# Mutational analysis of a minibinder against a MerR family regulator

The target was a MerR family transcriptional regulator from Actinomycetes, or possibly one domain of it.

Target sequence: MTTLTPAATADRTGVSLDTLRYYEREGLIGPIRRTAGGRRQYTEDDVFWIGLVTCFREAGLGIADLRGFVAMLRAEHSVQDRVAFLRERRTVLEERVEALRRAIKVLDEKIDYYGGA

Starting binder sequence: SEELEKIEEKFKRLLLKALEWYIRQLEKLDEEGSNDQEKAKQYDEEFKQMFFKIFDLRMKNLKELKDKDKDKDKDKD

The predicted pose of the binder on its target:
């Protein structure tokens, strides 16, 4: 089984070591395996969950929604349960992404208006 | 750091597209009335692989940006 150190995991995922500990504390990833000396060992599966959580968090999902989403995917719920959960969350995510795109567009338009000043 | 924001925006779009694809495949199974757990698991794995590729791409782009900021005359990546 191939594992990564915390530093390698942070480099691979683009998140800080503090963020990795935060995700573990909030139950969004893990439980994280430890060496005999107590050092954390991250698997490729852990890297996937770190990436997924980061993606949705940056899209604006709150911690409770993230916890529910992770639990849904880990538990291998029925197709019907997955679809129902994801449809509900997709609308929230789409609205958040569109709000971010609109905010960026407004900033770009103001920069153009001032002549790039 | 405008370049960093553009990399992160591109990355978010790719991840959202991967999520939309995944949801659509599960919706097709639901519409067919199928409880095919093996096919759902195949979609789970494909989605997982798409995420791995997207994250690897993001890390490559961020490394290239970091190397540009450091000293452009030394880096070939």
């Amino acid at each position: 089984m191939t594992t990564l150190t915390p530093a390698a995991t942070a480099d691979r995922t683009g998140v800080s070591l503090d963020t990795l500990r935060y995700y573990e504390r909030e139950g969004l990833i893990g439980p994280i395996r430890r060496t005999a000396g107590g050092r954390r060992q991250y698997t490729e599966d852990d890297v996937f969950w770190i990436g997924l959580v980061t993606c949705f968090r940056e899209a604006g999902l709150g911690i409770a929604d993230l916890r529910g989403f992770v639990a849904m995917l880990r538990a291998e719920h029925s197709v019907q349960d997955r679809v129902a959960f994801l449809r509900e969350r997709r609308t929230v995510l789409e609205e958040r992404v569109e709000a971010l795109r609109r905010a960026i567009k407004v900033l770009d338009e103001k920069i153009d208006y001032y002549g790039g000043a | 750091s405008e370049e960093l924001e553009k990399i992160e925006e591109k990355f978010k779009r790719l991840l959202l597209k991967a999520l939309e694809w995944y949801i659509r495949q599960l919706e097709k199974l639901d519409e067919e009335g199928s409880n095919d757990q093996e096919k759902a698991k195949q979609y789970d794995e494909e989605f997982k692989q798409m995420f791995f590729k997207i994250f690897d791409l993001r890390m490559k782009n961020l490394k290239e940006l970091k190397d540009k900021d450091k000293d452009k005359d030394k880096d070939k990546d």

All structures and effects on binding were predicted computationally, and none was measured.

## The first helix and position 56

The first mutant combined R13E/L19A in the binder's first helix. The starting design, which served as the initial reference, could not be placed reliably on the target, so neither residue had identifiable partners. Here the pair was predicted to keep binding about steady. Reversing a charge and shortening a leucine left the placement unresolved, and neither mutation was retained.

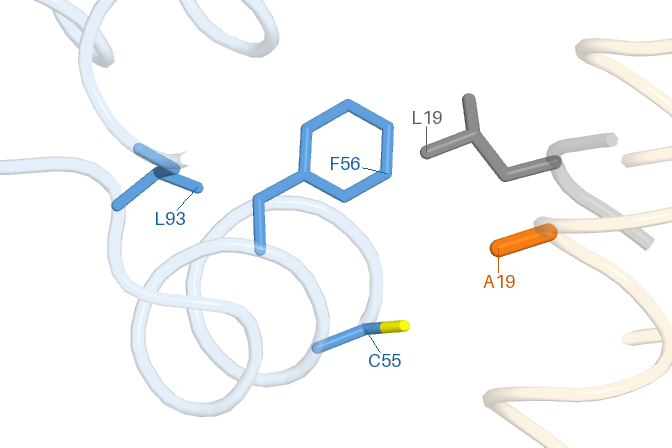
Binder mutation L19A is shown with target C55, F56 and L93, with the old side chain gray, the new one orange and target residues blue. These views use one predicted model apiece and draw its polar contacts as dashes; only those that persist from model to model count as bonds in the text.

L29K replaced a leucine further along that helix, also without assignable contacts. Carrying L29K, the binder was predicted to bind worse than the reference. Its position on the target remained uncertain, leaving no structural explanation, and the leucine was kept.

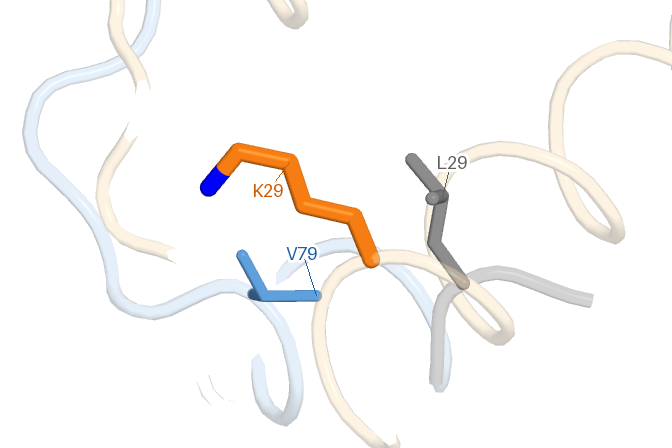
Binder mutation L29K is shown with target V79.

In the second helix, D56E lengthened an acidic side chain whose partners were likewise undefined. The prediction marked this as probably a neutral change. The charge was conserved, no dependable binding mode emerged, and the mutation was set aside.

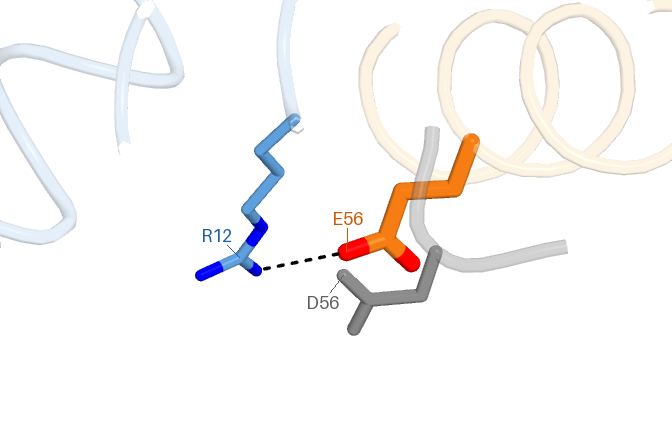
Binder mutation D56E is shown with target R12.

D56I exchanged the same aspartate for a branched hydrophobic residue. Here the mutation left computed binding about level. The isoleucine found no consistent partner on the target, and the starting design remained the reference.

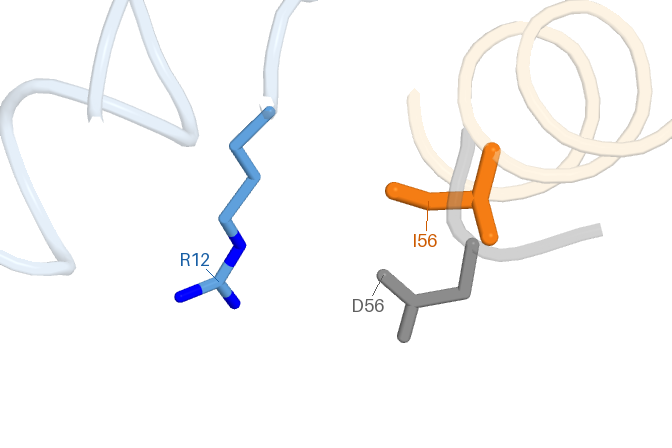
Binder mutation D56I is shown with target R12.

## Position 12 of the first helix

K12W placed a tryptophan where the lysine had no established contacts. Carrying K12W, the binder was predicted to bind far better, and it became the reference. The tryptophan lay against target C55, E58 and A59 on one side and L93, R96 and L100 on the other. Its broad, rigid ring probably anchored the binder by bridging these helical segments, covering nonpolar surface that a flexible, charged lysine would suit poorly.

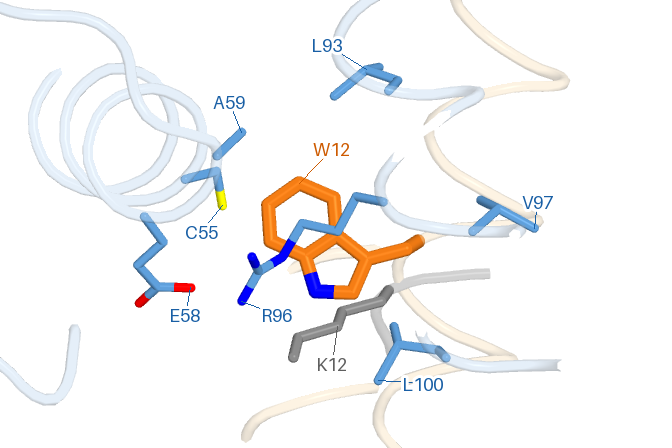
Binder mutation K12W is shown with target C55, E58, A59, L93, R96, V97 and L100.

## The surface around target F48

F51H altered a second-helix phenylalanine that rested on target F48, G51, L52 and C55. The mutant was judged in the prediction to be a far worse binder and was discarded. Histidine retained the other partners but lost target C55, and new contacts from binder L15 to C55 and binder L16 to target R90 did not compensate. A smaller, more polar ring probably matched this hydrophobic patch badly.

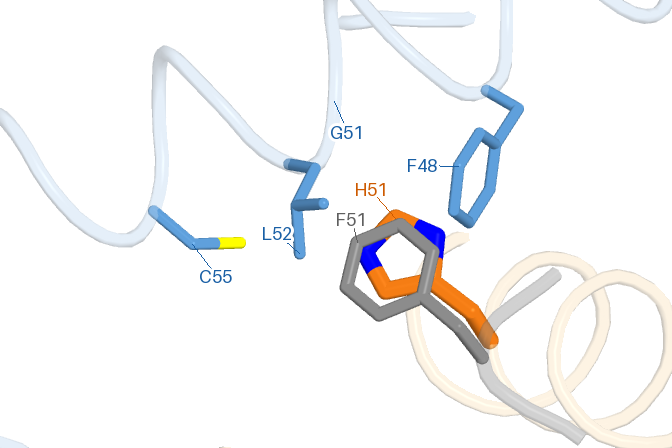
Binder mutation F51H is shown with target F48, G51, L52 and C55.

K48A truncated a lysine that lay along target F48 and W49. Here the mutation sharply lowered predicted binding, so the lysine stayed. Alanine reached only target F48, while binder L16 traded target V97 for R90 and binder L19 lost target L93. The long aliphatic stem of lysine had probably covered the aromatic rings in a way that a methyl group could not.

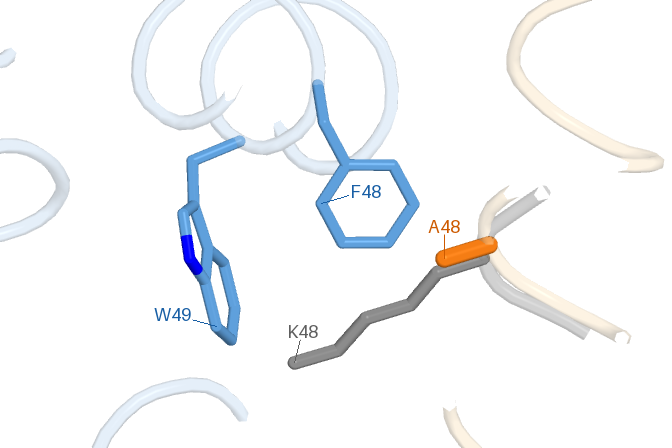
Binder mutation K48A is shown with target F48 and W49.

## The edge near target I104

E5I replaced a glutamate near the binder's amino terminus that touched target I104. Carrying E5I, the binder was expected to bind like the reference, which was unchanged. Isoleucine added target A103, but contacts from binder L16 to target V97 and binder Y22 to target L73 disappeared, possibly offsetting any local gain.

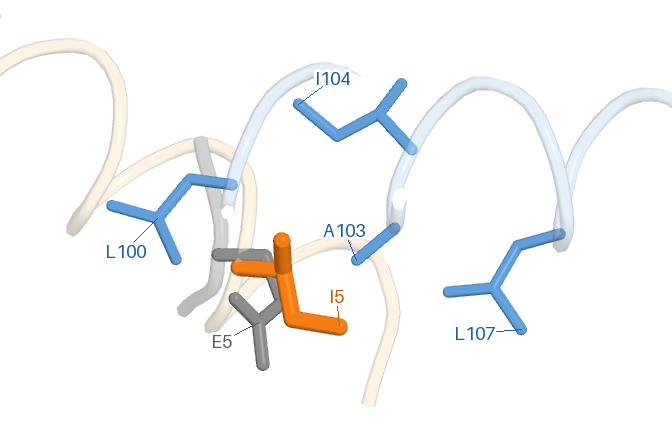
Binder mutation E5I is shown with target L100, A103, I104 and L107.

E5Y put an aromatic ring in place of the same glutamate beside target I104. This too was predicted to be roughly neutral and was not adopted. Tyrosine spread across target L100, A103, I104 and L107, while binder L16 again lost target V97. Extra coverage at this edge apparently contributed little.

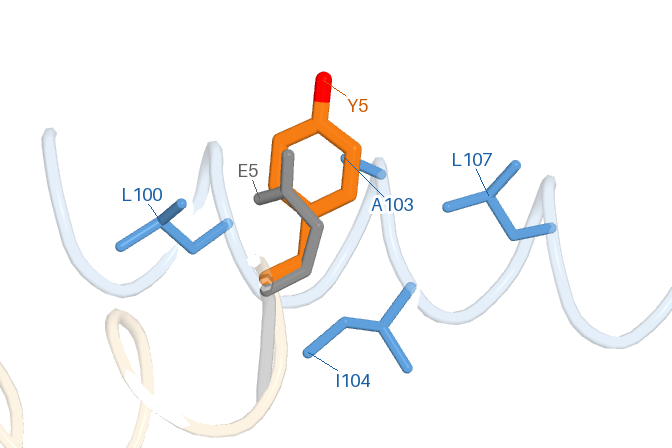
Binder mutation E5Y is shown with target L100, A103, I104 and L107.

## Target C55 and the flanking surfaces

W12Q/M59Q changed both the bridging tryptophan and a second-helix methionine that only grazed target R12, T13 and G14. Here the pair greatly lowered predicted binding and was rejected. Binder Q12 held only target L93 and R96, while Q59 remained as marginal as the methionine. Loss of the bridge was the likelier cause, although the two mutations were not tested separately.

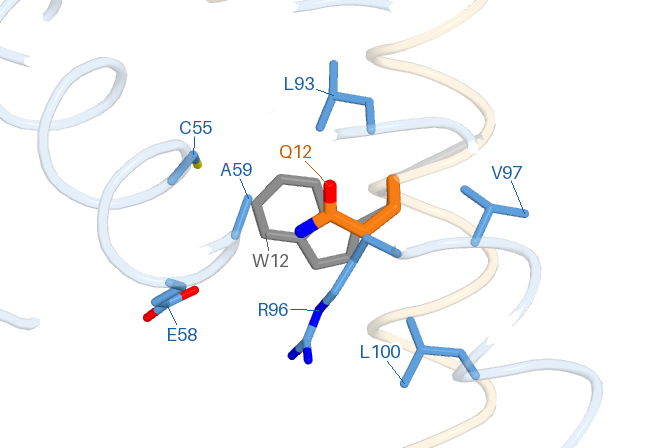
Binder mutation W12Q is shown with target C55, E58, A59, L93, R96, V97 and L100.

E5M/W12A replaced the glutamate beside target I104 and the tryptophan between target C55 and L93. Carrying both mutations, the binder was predicted to bind worse than the reference, and neither was kept. Methionine reached target A103, I104 and L107, but alanine scarcely met target L93, V97 and L100. Added packing at the edge probably could not make up for the missing ring.

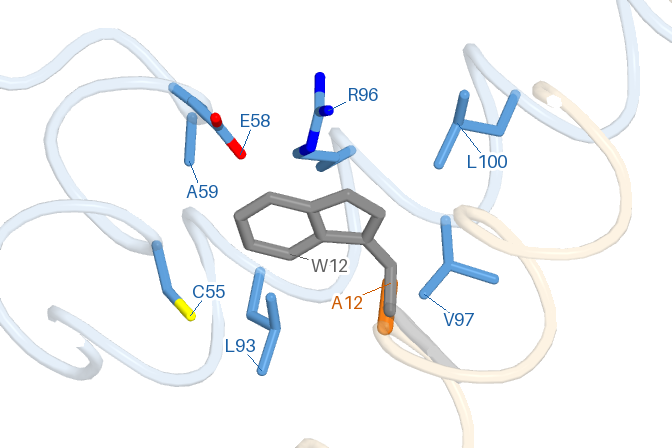
Binder mutation W12A is shown with target C55, E58, A59, L93, R96, V97 and L100.

F51L substituted an aliphatic side chain for the ring on target F48, G51, L52 and C55. The prediction pointed to a far worse binder, and phenylalanine was retained. Leucine touched only target F48 and L52, and binder L16 and L19 both lost target L93. Hydrophobicity alone thus seemed insufficient. Because glycine has no side chain, target G51 probably left a shallow hollow that the phenyl ring filled better than leucine or histidine.

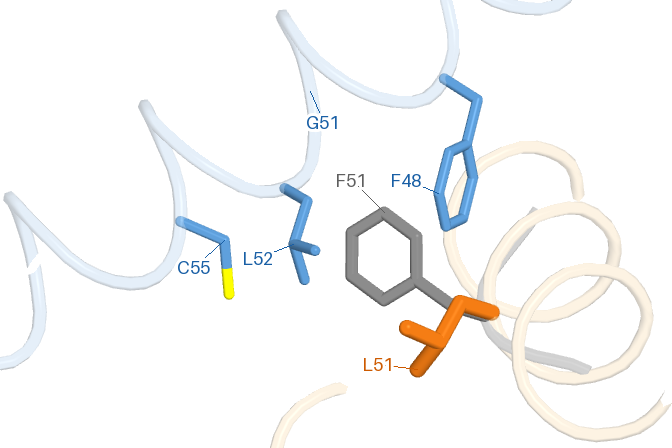
Binder mutation F51L is shown with target F48, G51, L52 and C55.

## The second helix and target R12

D44E/F55V altered an aspartate that formed a salt bridge with target R82 and a phenylalanine that contacted target T13, G51 and C55. Here the pair raised predicted binding, and the mutant became the reference. Binder E44 had no stable partner and V55 only brushed target R12, but binder L15 gained target C55 and binder L16 shifted from target V97 to R90. Removing bulk may have let the first helix settle more favorably, though neither mutation could be credited alone.

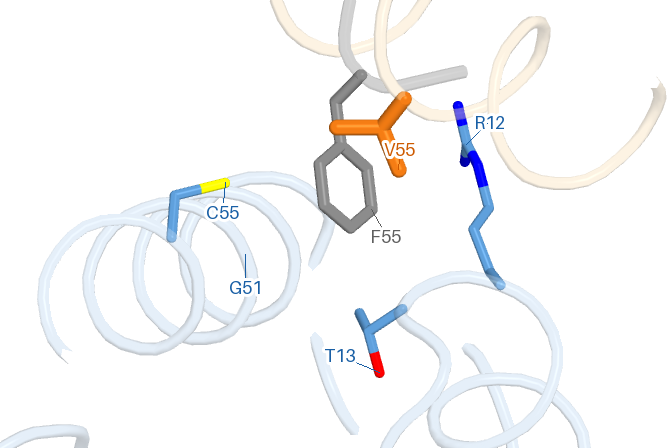
Binder mutation F55V is shown with target R12, T13, G51 and C55.

F52L reduced a binder phenylalanine that lay against target R12, E44, V47 and F48. Carrying F52L, the binder was predicted to bind better than the reference and replaced it. Leucine kept target E44, V47 and F48 while releasing R12, and binder E2 and E5 lost target I111 and L107, respectively. The contacts alone did not explain the gain, although the smaller side chain may have fitted this partly polar site more easily.

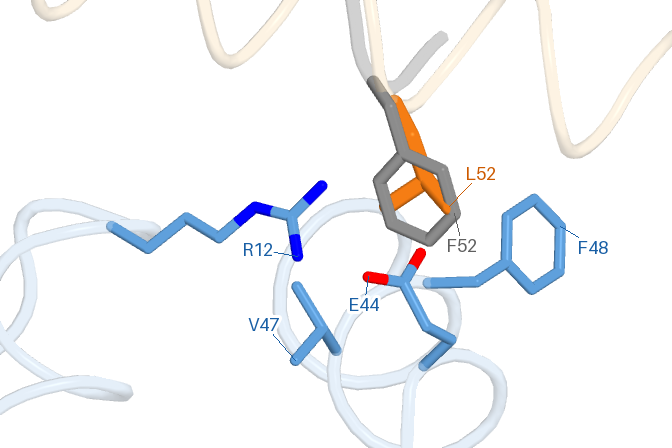
Binder mutation F52L is shown with target R12, E44, V47 and F48.

## The first helix along target L93 to I104

E5L returned to the glutamate that still touched target I104. The modelled effect was probably neutral, and the glutamate stayed. Leucine added target A103, as isoleucine had, which again suggested that this peripheral position gained little from a hydrophobic residue.

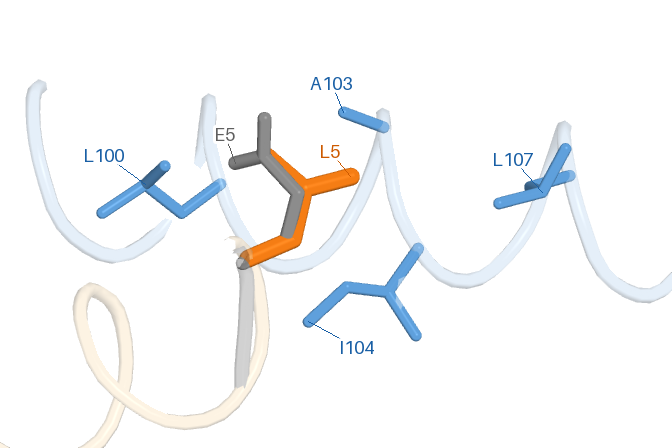
Binder mutation E5L is shown with target L100, A103, I104 and L107.

L15V shortened a leucine that contacted target C55 and L93. Here the mutation held predicted binding about steady and was not carried forward. Valine made only glancing contact with both residues, so close packing at this position appeared dispensable, perhaps because binder W12 covered the same partners.

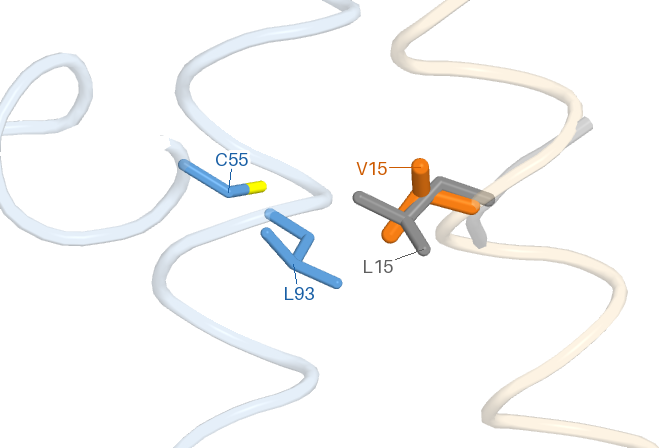
Binder mutation L15V is shown with target C55 and L93.

## The center of the interface

W12M changed only the tryptophan that spanned target C55, E58, A59, L93, R96 and L100. Carrying W12M, the binder was predicted to bind worse than the reference, so tryptophan remained. Methionine preserved target C55, R96 and L100, but binder F11 lost target C55, and binder L15 and L16 lost target L93. The large ring therefore seemed to support its neighbors' packing as well as its own.

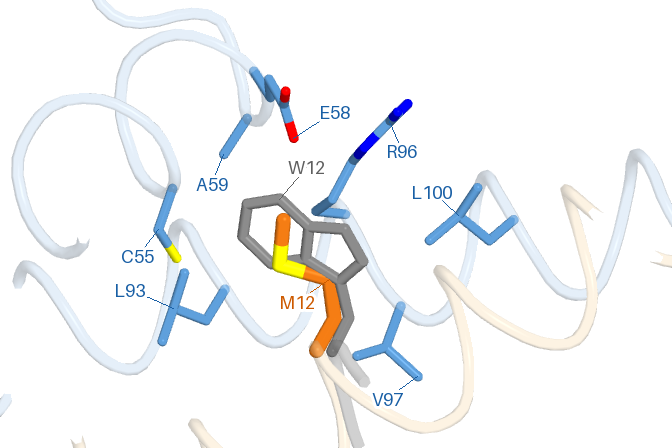
Binder mutation W12M is shown with target C55, E58, A59, L93, R96, V97 and L100.

F51L was then repeated with the smaller binder residues L52 and V55 nearby, the phenylalanine still covering target F48, G51, L52 and C55. The prediction again indicated a far worse binder, and the mutation was dropped. Leucine retained only target F48, while binder W12 lost target C55 and binder F47 lost target F48. A large penalty in both backgrounds suggested that this ring helped to seat both helices.

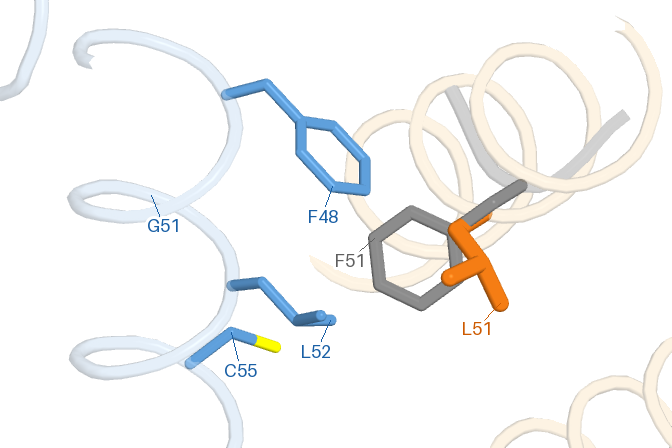
Binder mutation F51L is shown with target F48, G51, L52 and C55.

## The edge near target Q80

D30Y replaced an aspartate late in the first helix that lightly touched target V79 and Q80. Here the mutation left predicted binding essentially unchanged and was not retained. Tyrosine rested against target Q80, and binder E5 reached target L107. Binder E20 also formed a salt bridge with target R90 and was no longer close to the like-charged target E94. The contacts did not explain why these apparently favorable changes brought no benefit.

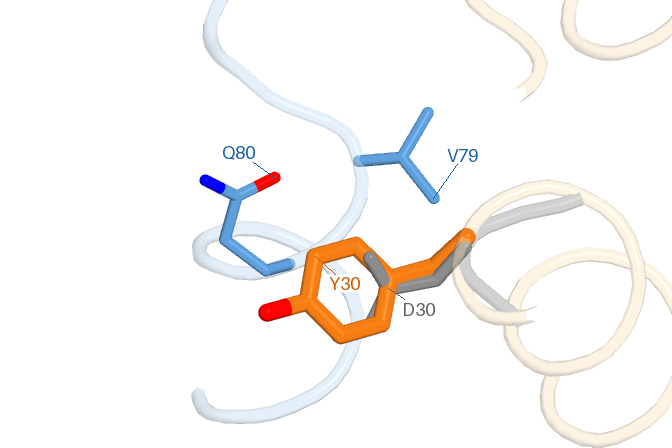
Binder mutation D30Y is shown with target V79 and Q80.

## The interface as a whole

The best design carried K12W/D44E/F52L/F55V. It was predicted to bind far better than the starting design, and its interface was modelled with confidence.

Final binder sequence: SEELEKIEEKFWRLLLKALEWYIRQLEKLDEEGSNDQEKAKQYEEEFKQMFLKIVDLRMKNLKELKDKDKDKDKDKD

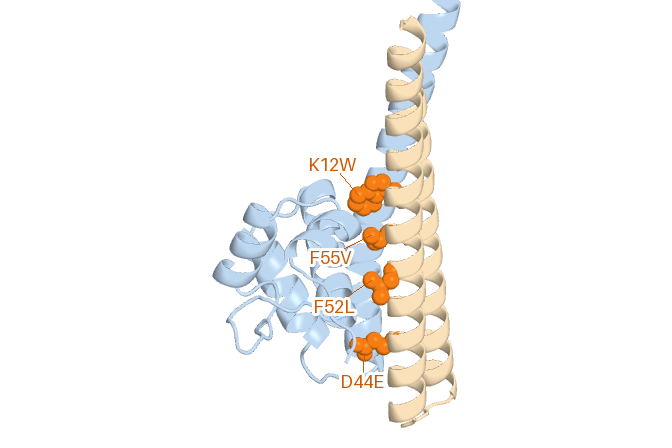
The final complex is shown with the target pale blue, the binder pale orange and the side chains that differ from the start as orange spheres.

The predictions favored a binder built around two aromatic anchors: tryptophan at position 12, bridging the target segments that bear C55 and L93, and phenylalanine at position 51, covering target F48, G51, L52 and C55. They also favored the long side chain of binder K48, which in the final model lay on target F48 and paired with target D45. Binder L16, L19, I23 and L26 continued the nonpolar face along the target helix, and binder E9, E27, D56 and R58 formed salt bridges with target R101, R87, R12 and E58, respectively, although their individual contributions were not established.

Beside the anchors, the predictions preferred moderate size, with leucine at binder position 52 and valine at 55, the latter tested only together with glutamate at 44. Larger or more hydrophobic residues at peripheral positions 5 and 30 offered no computed advantage. The changes to avoid, according to the predictions, were truncating binder K48 and replacing either anchor with a smaller residue, whether polar or hydrophobic.